# Substitutions in a minibinder against OsmC

The target was the bacterial osmotically inducible protein OsmC.

Target sequence: MKLFEGNSLKGKVGVYPLTAENLLRIGLALCTYLKLQKGMGEPLLAAKDLNFVTLSISLGFMAGGGNVLREGADVKLKWEPHGEEGRLLIEGMEEYEIKMVESIMFSRYNMPRAEGEEVGKIWIQDSSL

Starting binder sequence: MDIIKAIEEAKDLEEVVKVLVEYGKAEGQSDEFVKTFGKVLLEFFPDADPSSLKEFIREFFRA

Here is the predicted structure of the unmutated complex.
């Protein structure tokens, strides 16, 4: 199965491929890839843009035990609106890595989910707390 | 909708998910989208501590 063209995914929110299920699954698969294939003990994702696309992916990422930042992670979500559609980019990943994320999404292997306190967290980057 | 206030009042994971569904409706998402979103989200977090998710939502919507 293929969703991405390079590192981007285009569409209208709520219409395939930008359905709620796919967005949540993308986040979980991204976390799974970083944790299991890249060996990151605590996967990090930056999600600066505030919208339902990046929120959905971020929640899926947390479900896998990954942590979300506003900025400062090597892997970053970006949403570029274009009329009633838009483009989701996953920056900081090569096309090969995006293909591995897709493979995880559509494989018969389970994507691990964190439980209880192992669920991912959001990290505040500055001292303006 | 005041999502921060709503999320503070949520007592368990199911209520947290309902807050997000209501937010999605207020943002103009279809009923089918928010229903699917809610269902899948509950499946993703079967035993999650609601306080972690509440903190994430609080920080994600802080502007």
């Amino acid at each position: 199965m293929k969703l991405f063209e390079g590192n981007s995914l285009k569409g209208k929110v709520g219409v395939y491929p930008l359905t709620a299920e796919n967005l949540l699954r993308i986040g979980l698969a991204l976390c799974t890839y970083l944790k299991l294939q890249k060996g990151m003990g605590e996967p990090l994702l930056a999600a600066k843009d505030l919208n339902f696309v990046t929120l959905s992916i971020s929640l899926g990422f947390m479900a896998g035990g990954g942590n979300v930042l506003r900025e400062g992670a090597d892997v970053k979500l970006k949403w570029e609106p274009h009329g009633e559609e838009g483009r989701l980019l996953i920056e900081g990943m090569e096309e090969y890595e995006i293909k591995m994320v897709e493979s995880i999404m559509f494989s018969r292997y389970n994507m691990p989910r964190a439980e209880g306190e192992e669920v991912g967290k959001i990290w505040i980057q500055d001292s303006s707390l | 909708m005041d999502i921060i206030k709503a999320i503070e009042e949520a007592k368990d994971l199911e209520e947290v998910v309902k807050v997000l569904v209501e937010y999605g409706k207020a943002e103009g998402q279809s009923d089918e989208f928010v229903k699917t979103f809610g269902k899948v989200l509950l499946e993703f977090f079967p035993d999650a501590d609601p306080s972690s998710l509440k903190e994430f939502i609080r920080e994600f919507f802080r502007a």

All structures and binding outcomes here were predicted by computer, and none was measured in an experiment.

## 1. F33Y/F37L

F33Y/F37L left predicted binding about the same, so the starting binder remained the template for further substitutions. In binder helix 3, Y33 kept phenylalanine's contacts around target V13, A20 and L23, and added hydrogen bonds to target S56 and the backbone of target F52. The smaller L37 still touched target A20, L24 and F52 but lost S56 and L59. A gain may have offset a loss, or both substitutions may have been neutral.

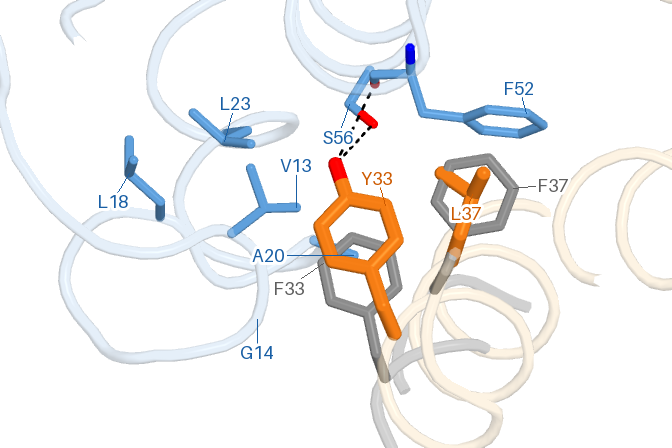
F33Y/F37L near target A20, L23, F52 and S56, with old side chains in gray, new ones in orange and target residues in blue. These views use one predicted model apiece and draw its polar contacts as dashes; the text follows the consensus of the predictions, so the two can differ.

## 2. F33Y/F37I/R62H

The F33Y/F37I/R62H design was predicted to bind far more weakly and was dropped. It could not be placed reliably on the target, so its contacts were unknown. In the template, binder F33 and F37 both met target A20 and F52, while loop residue R62 made a backbone hydrogen bond to target R70. Since Y33 had been tolerated beside L37, suspicion fell on I37 or H62.

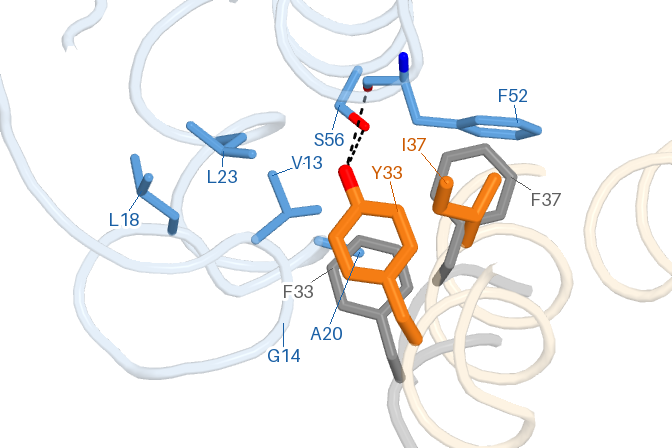
F33Y/F37I near target V13, A20, L23, F52 and S56.

## 3. F44E

F44E was predicted to impair binding severely, and the template was retained. F44, in binder helix 3, had rested against target L24, R25, L28, G60 and A63, whereas the glutamate design had no dependable bound structure. Burying a carboxylate on this mostly nonpolar patch was probably too costly, even with an arginine nearby.

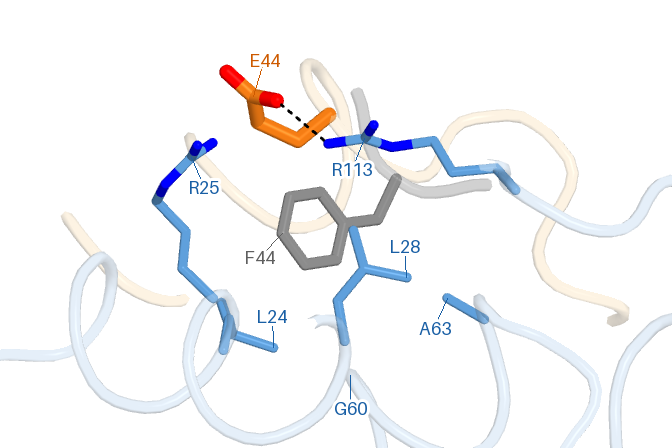
F44E near target L24, R25, L28 and A63.

## 4. Y23R/F45Y

With Y23R/F45Y, the design was predicted to bind more tightly and became the template. R23, in binder helix 2, touched target F52 as tyrosine had. In the loop after helix 3, Y45 kept contact with target M62, A63 and V119, reached L59, and hydrogen-bonded to the target backbone at L59 and A63. Binder F37 meanwhile lost target A20 and L24. The hydrogen bonds were a plausible benefit, but neither substitution could be credited alone.

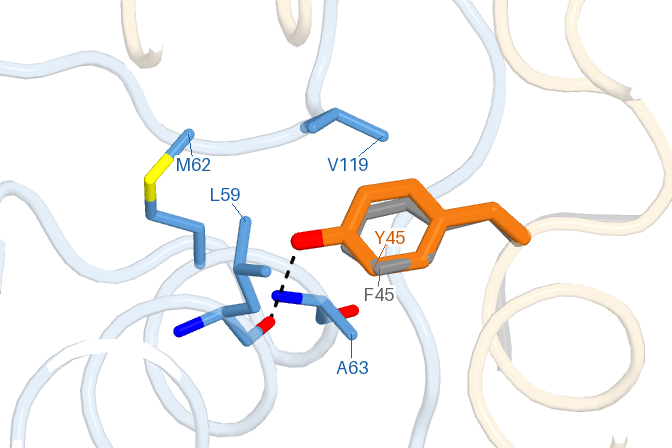
F45Y near target L59, M62, A63 and V119.

## 5. R23L/E27M/L41M

R23L/E27M/L41M made little difference to predicted binding and was not adopted. L23 and M27, in binder helix 2, lay against target F52 like their predecessors. In helix 3, M41 kept target L59 and added L24, while binder F37 picked up target L24 and L55. The added hydrophobic contact brought no evident net benefit.

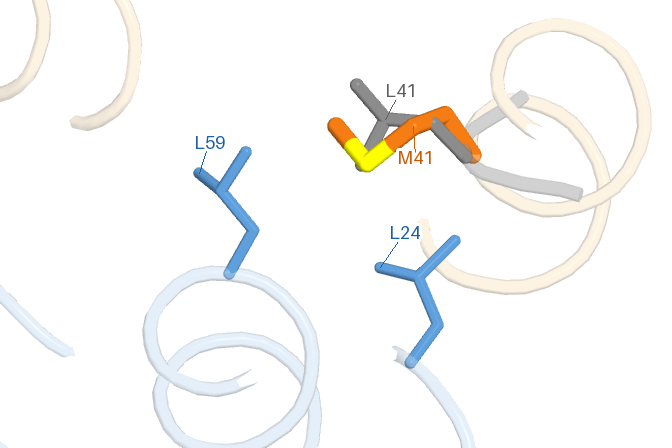
L41M near target L24 and L59.

## 6. F37I

On its own, F37I was predicted to impair binding greatly, so F37 stayed. Its ring had extended from binder helix 3 to target F52, S56 and L59, and with isoleucine no trustworthy complex emerged. Leucine had been tolerated in design 1, which suggested a problem of shape: isoleucine branches next to the backbone and fits differently within a helix. This substitution may also have been enough to explain design 2.

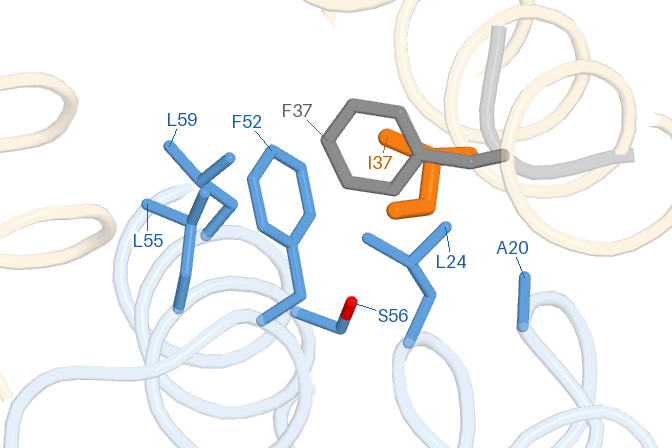
F37I overlaid on the template's pose, near target F52, L55, S56 and L59.

## 7. F44L

The F44L design was predicted to bind more tightly and replaced the template. In binder helix 3, leucine kept target L24 and A63 but gave up R25, L28 and G60. Elsewhere, binder E59 gained a salt bridge with target R70. Taken with F44E, this suggested that the patch suited a nonpolar side chain and accommodated leucine more easily than a bulky ring.

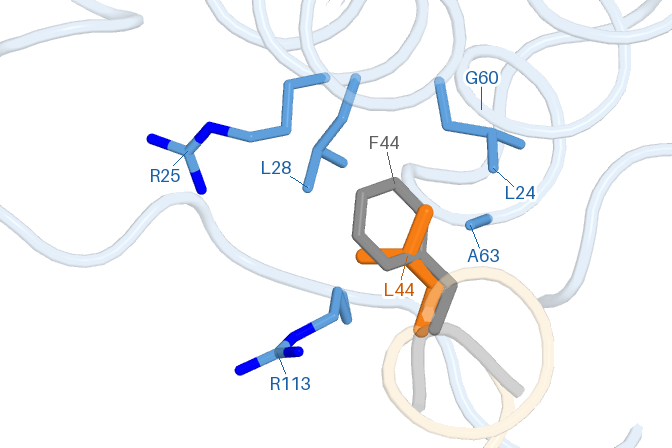
F44L near target L24, R25, L28 and A63.

## 8. F33L/S52D/F60R

Together, F33L/S52D/F60R were predicted to impair binding sharply and were discarded. The design's placement was too uncertain to assign contacts. In the template, binder F33 had covered the surface around target V13, A20 and L23; in helix 4, S52 had touched target V119, and F60 target L50 and L55. Losing the rings or bringing charges to nonpolar surfaces could each have been responsible.

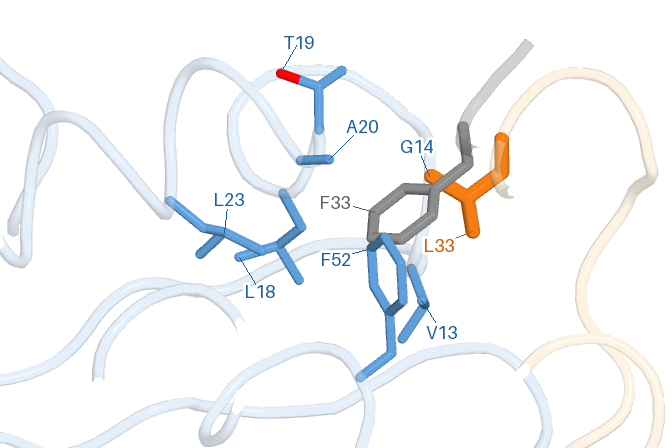
F33L near target V13, T19, A20 and L23.

## 9. L20V/E59T

A design carrying L20V/E59T was predicted to bind much more weakly and was set aside. L20, in binder helix 2, had only grazed target F52, L55 and L59, while V20 sat against F52. In helix 4, T59 retained target I122 and I124 but lost glutamate's salt bridge and backbone hydrogen bond to target R70. That loss may have mattered, as may the lower helix propensity of both new residues.

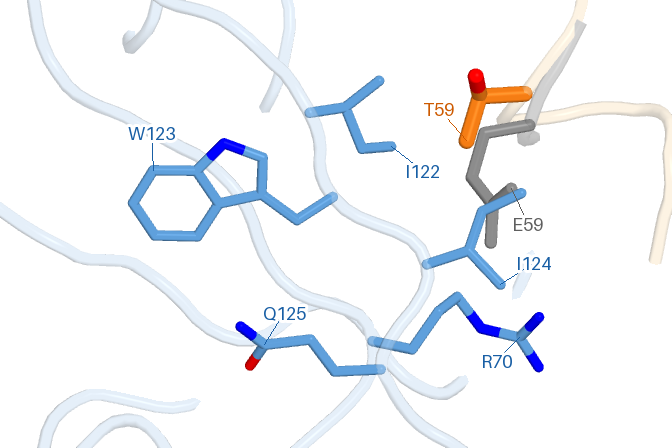
E59T near target R70, I122 and I124.

## 10. S52Q

S52Q was predicted to impair binding, leaving the template unchanged. Serine in binder helix 4 had fitted against target V119, whereas glutamine only skimmed it and nearby target residues, including M62, G120 and K121. The salt bridge between binder E59 and target R70 also disappeared. A short side chain perhaps let this helix sit closer.

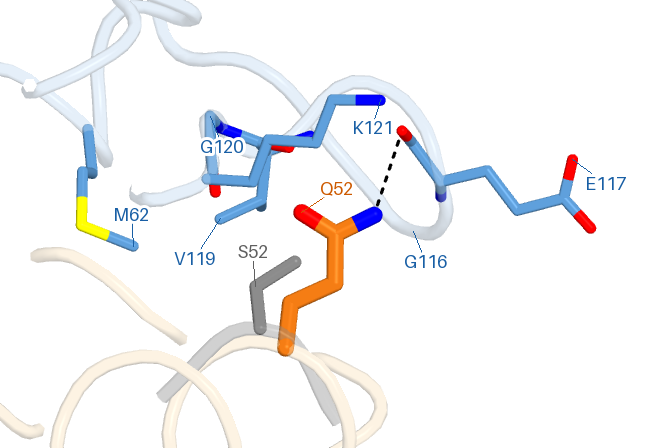
S52Q near target M62, V119, G120 and K121.

## 11. F37I/L41Q

F37I/L41Q gave a design predicted to bind far more weakly, and it was not kept. No reliable bound arrangement was found. In the template's helix 3, F37 had contacted target F52, L55, S56 and L59, and binder L41 had also met L59. The result echoed F37I alone, so any further cost of a polar glutamine could not be judged.

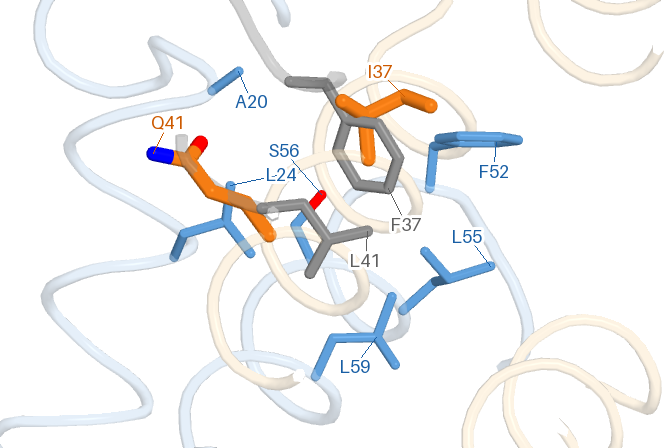
F37I/L41Q overlaid on the template's pose, near target L24, F52, S56 and L59.

## 12. L41I/F56M

The pair L41I/F56M was predicted to impair binding heavily, and the template stood. Binder position 41, in helix 3, switched from target L59 to L24. In helix 4, M56 kept target L55, M62 and I122 and reached V68, but lost S58 and L59. Binder E59 also lost target I124 and its backbone hydrogen bond to R70. The withdrawal of both substituted residues from target L59 may have outweighed new contacts made by binder F60 and F61.

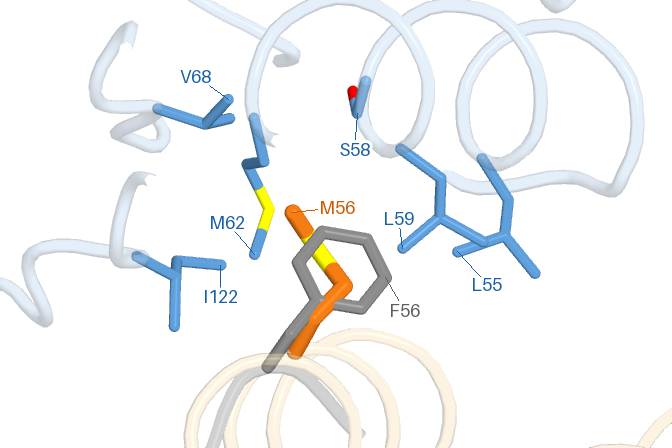
F56M near target L55, L59, M62, V68 and I122.

## 13. Q29L/Y45I/F56V

Q29L/Y45I/F56V was predicted to improve binding, and all three substitutions entered the template. In the binder loop before helix 3, L29 kept target F52 and added V13, a natural partner for leucine. Binder I45 held target A63 and V119 but gave up L59 and tyrosine's hydrogen bonds. In helix 4, V56 touched only target M62 and I122.

Elsewhere, binder A48 gained target V119 and binder F60 gained target T54 and I122, while binder F33 lost target F52 and binder E59 its backbone hydrogen bond to target R70. The smaller side chains may have let the binder settle differently, though this design did not separate their effects from that of L29.

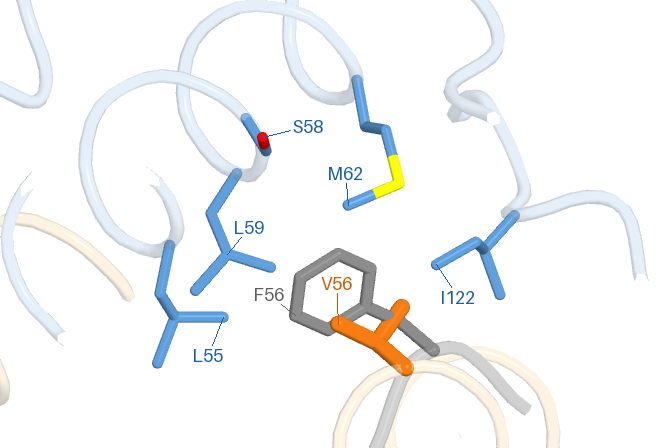
F56V near target L55, L59, M62 and I122.

## 14. L20M/L29S/E59S

After L20M/L29S/E59S, the binder was predicted to bind much more weakly, so none was carried forward. Its position on the target was unresolved. In the template, L20 had lain at the fringe of the interface, L29 against target V13 and F52, and E59 along target I122 and I124. Short, polar serines probably covered those hydrophobic surfaces poorly, although M20 might also have disturbed the binder's fold.

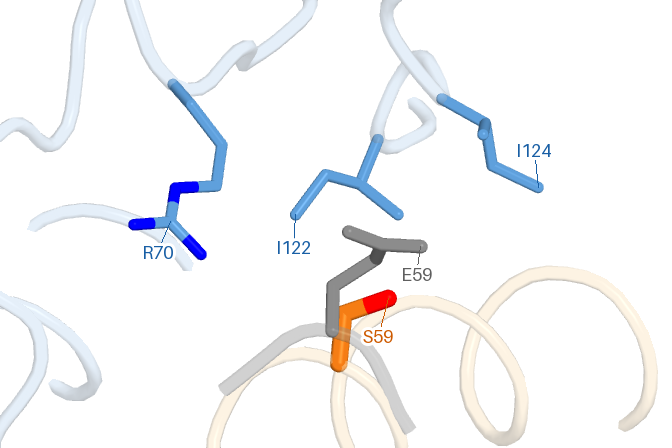
E59S overlaid on the template's pose, near target R70, I122 and I124.

## 15. E27Y

The single substitution E27Y was predicted to impair binding severely and was rejected. Glutamate in binder helix 2 had leaned on target F52, but tyrosine found no consistent partner. Binder A48, E59 and F60 lost target V119, I122 and T54, respectively, while binder F37 gained target A20 and binder D47 gained target G116. Since methionine had been tolerated here in design 5, the rigid ring seemed a likelier cause than the lost charge. The contacts did not fully explain so large an effect.

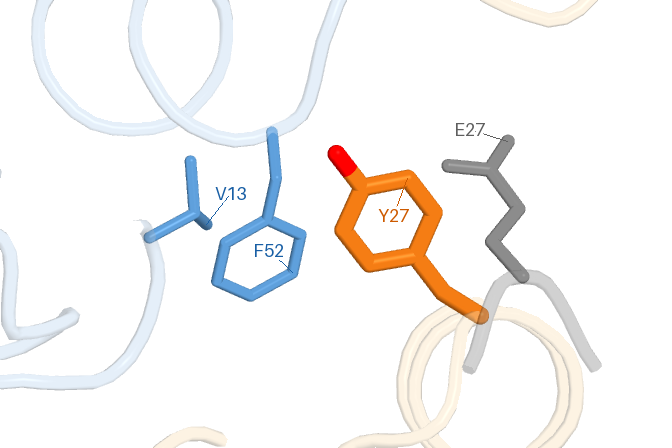
E27Y near target V13 and F52.

## 16. I45Y

With the reversion I45Y, the design was predicted to bind more weakly, and I45 stayed in the binder loop. Tyrosine restored the hydrogen bonds to the target backbone at L59 and A63, and binder S52 and E59 gained contacts with target G120 and R70, respectively. However, binder D47 lost its packing against target E115 and its hydrogen bond to the G116 backbone, and binder A48 lost target V119. In this template, the ring apparently cost the neighbouring loop more than its hydrogen bonds returned.

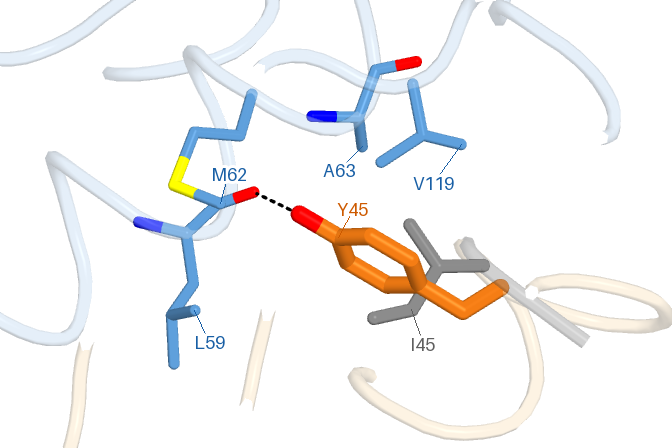
I45Y near target L59, M62, A63 and V119.

## What the predictions favored

Design 13 was the best overall. It carried Y23R/Q29L/F44L/F45I/F56V relative to the starting binder and was predicted to bind far more tightly, with a confidently modelled interface.

Final binder sequence: MDIIKAIEEAKDLEEVVKVLVERGKAEGLSDEFVKTFGKVLLELIPDADPSSLKEVIREFFRA

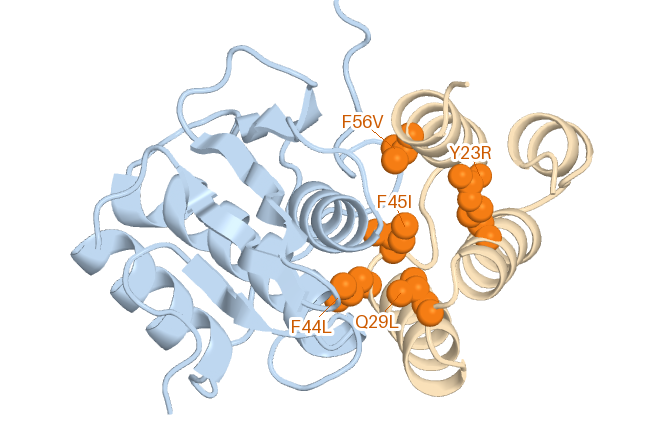
The final complex, with the target in pale blue, the binder in pale orange and side chains that differ from the start as orange spheres.

The predictions favored a largely hydrophobic face built on binder helices 3 and 4. Phenylalanines remained at binder position 33, against target V13, A20 and L23; at 37, against target F52 and L59; and at 60 and 61, around target L55. Medium aliphatic side chains were preferred near target A63, where single substitutions supported binder L44 over phenylalanine and I45 over tyrosine. Binder R23, L29 and V56 were supported only in combination. The predictions also favored a small residue at binder position 52, a flexible one at 27 and, less certainly, glutamate at 59 beside target I122 and I124.

The clearest things to avoid in the binder were isoleucine at 37, glutamate at 44 and tyrosine at 27, followed by glutamine at 52. Extra bulk or hydrogen bonds did not reliably improve predicted binding, which seemed to depend more on whether each side chain let its neighbours sit well against the target.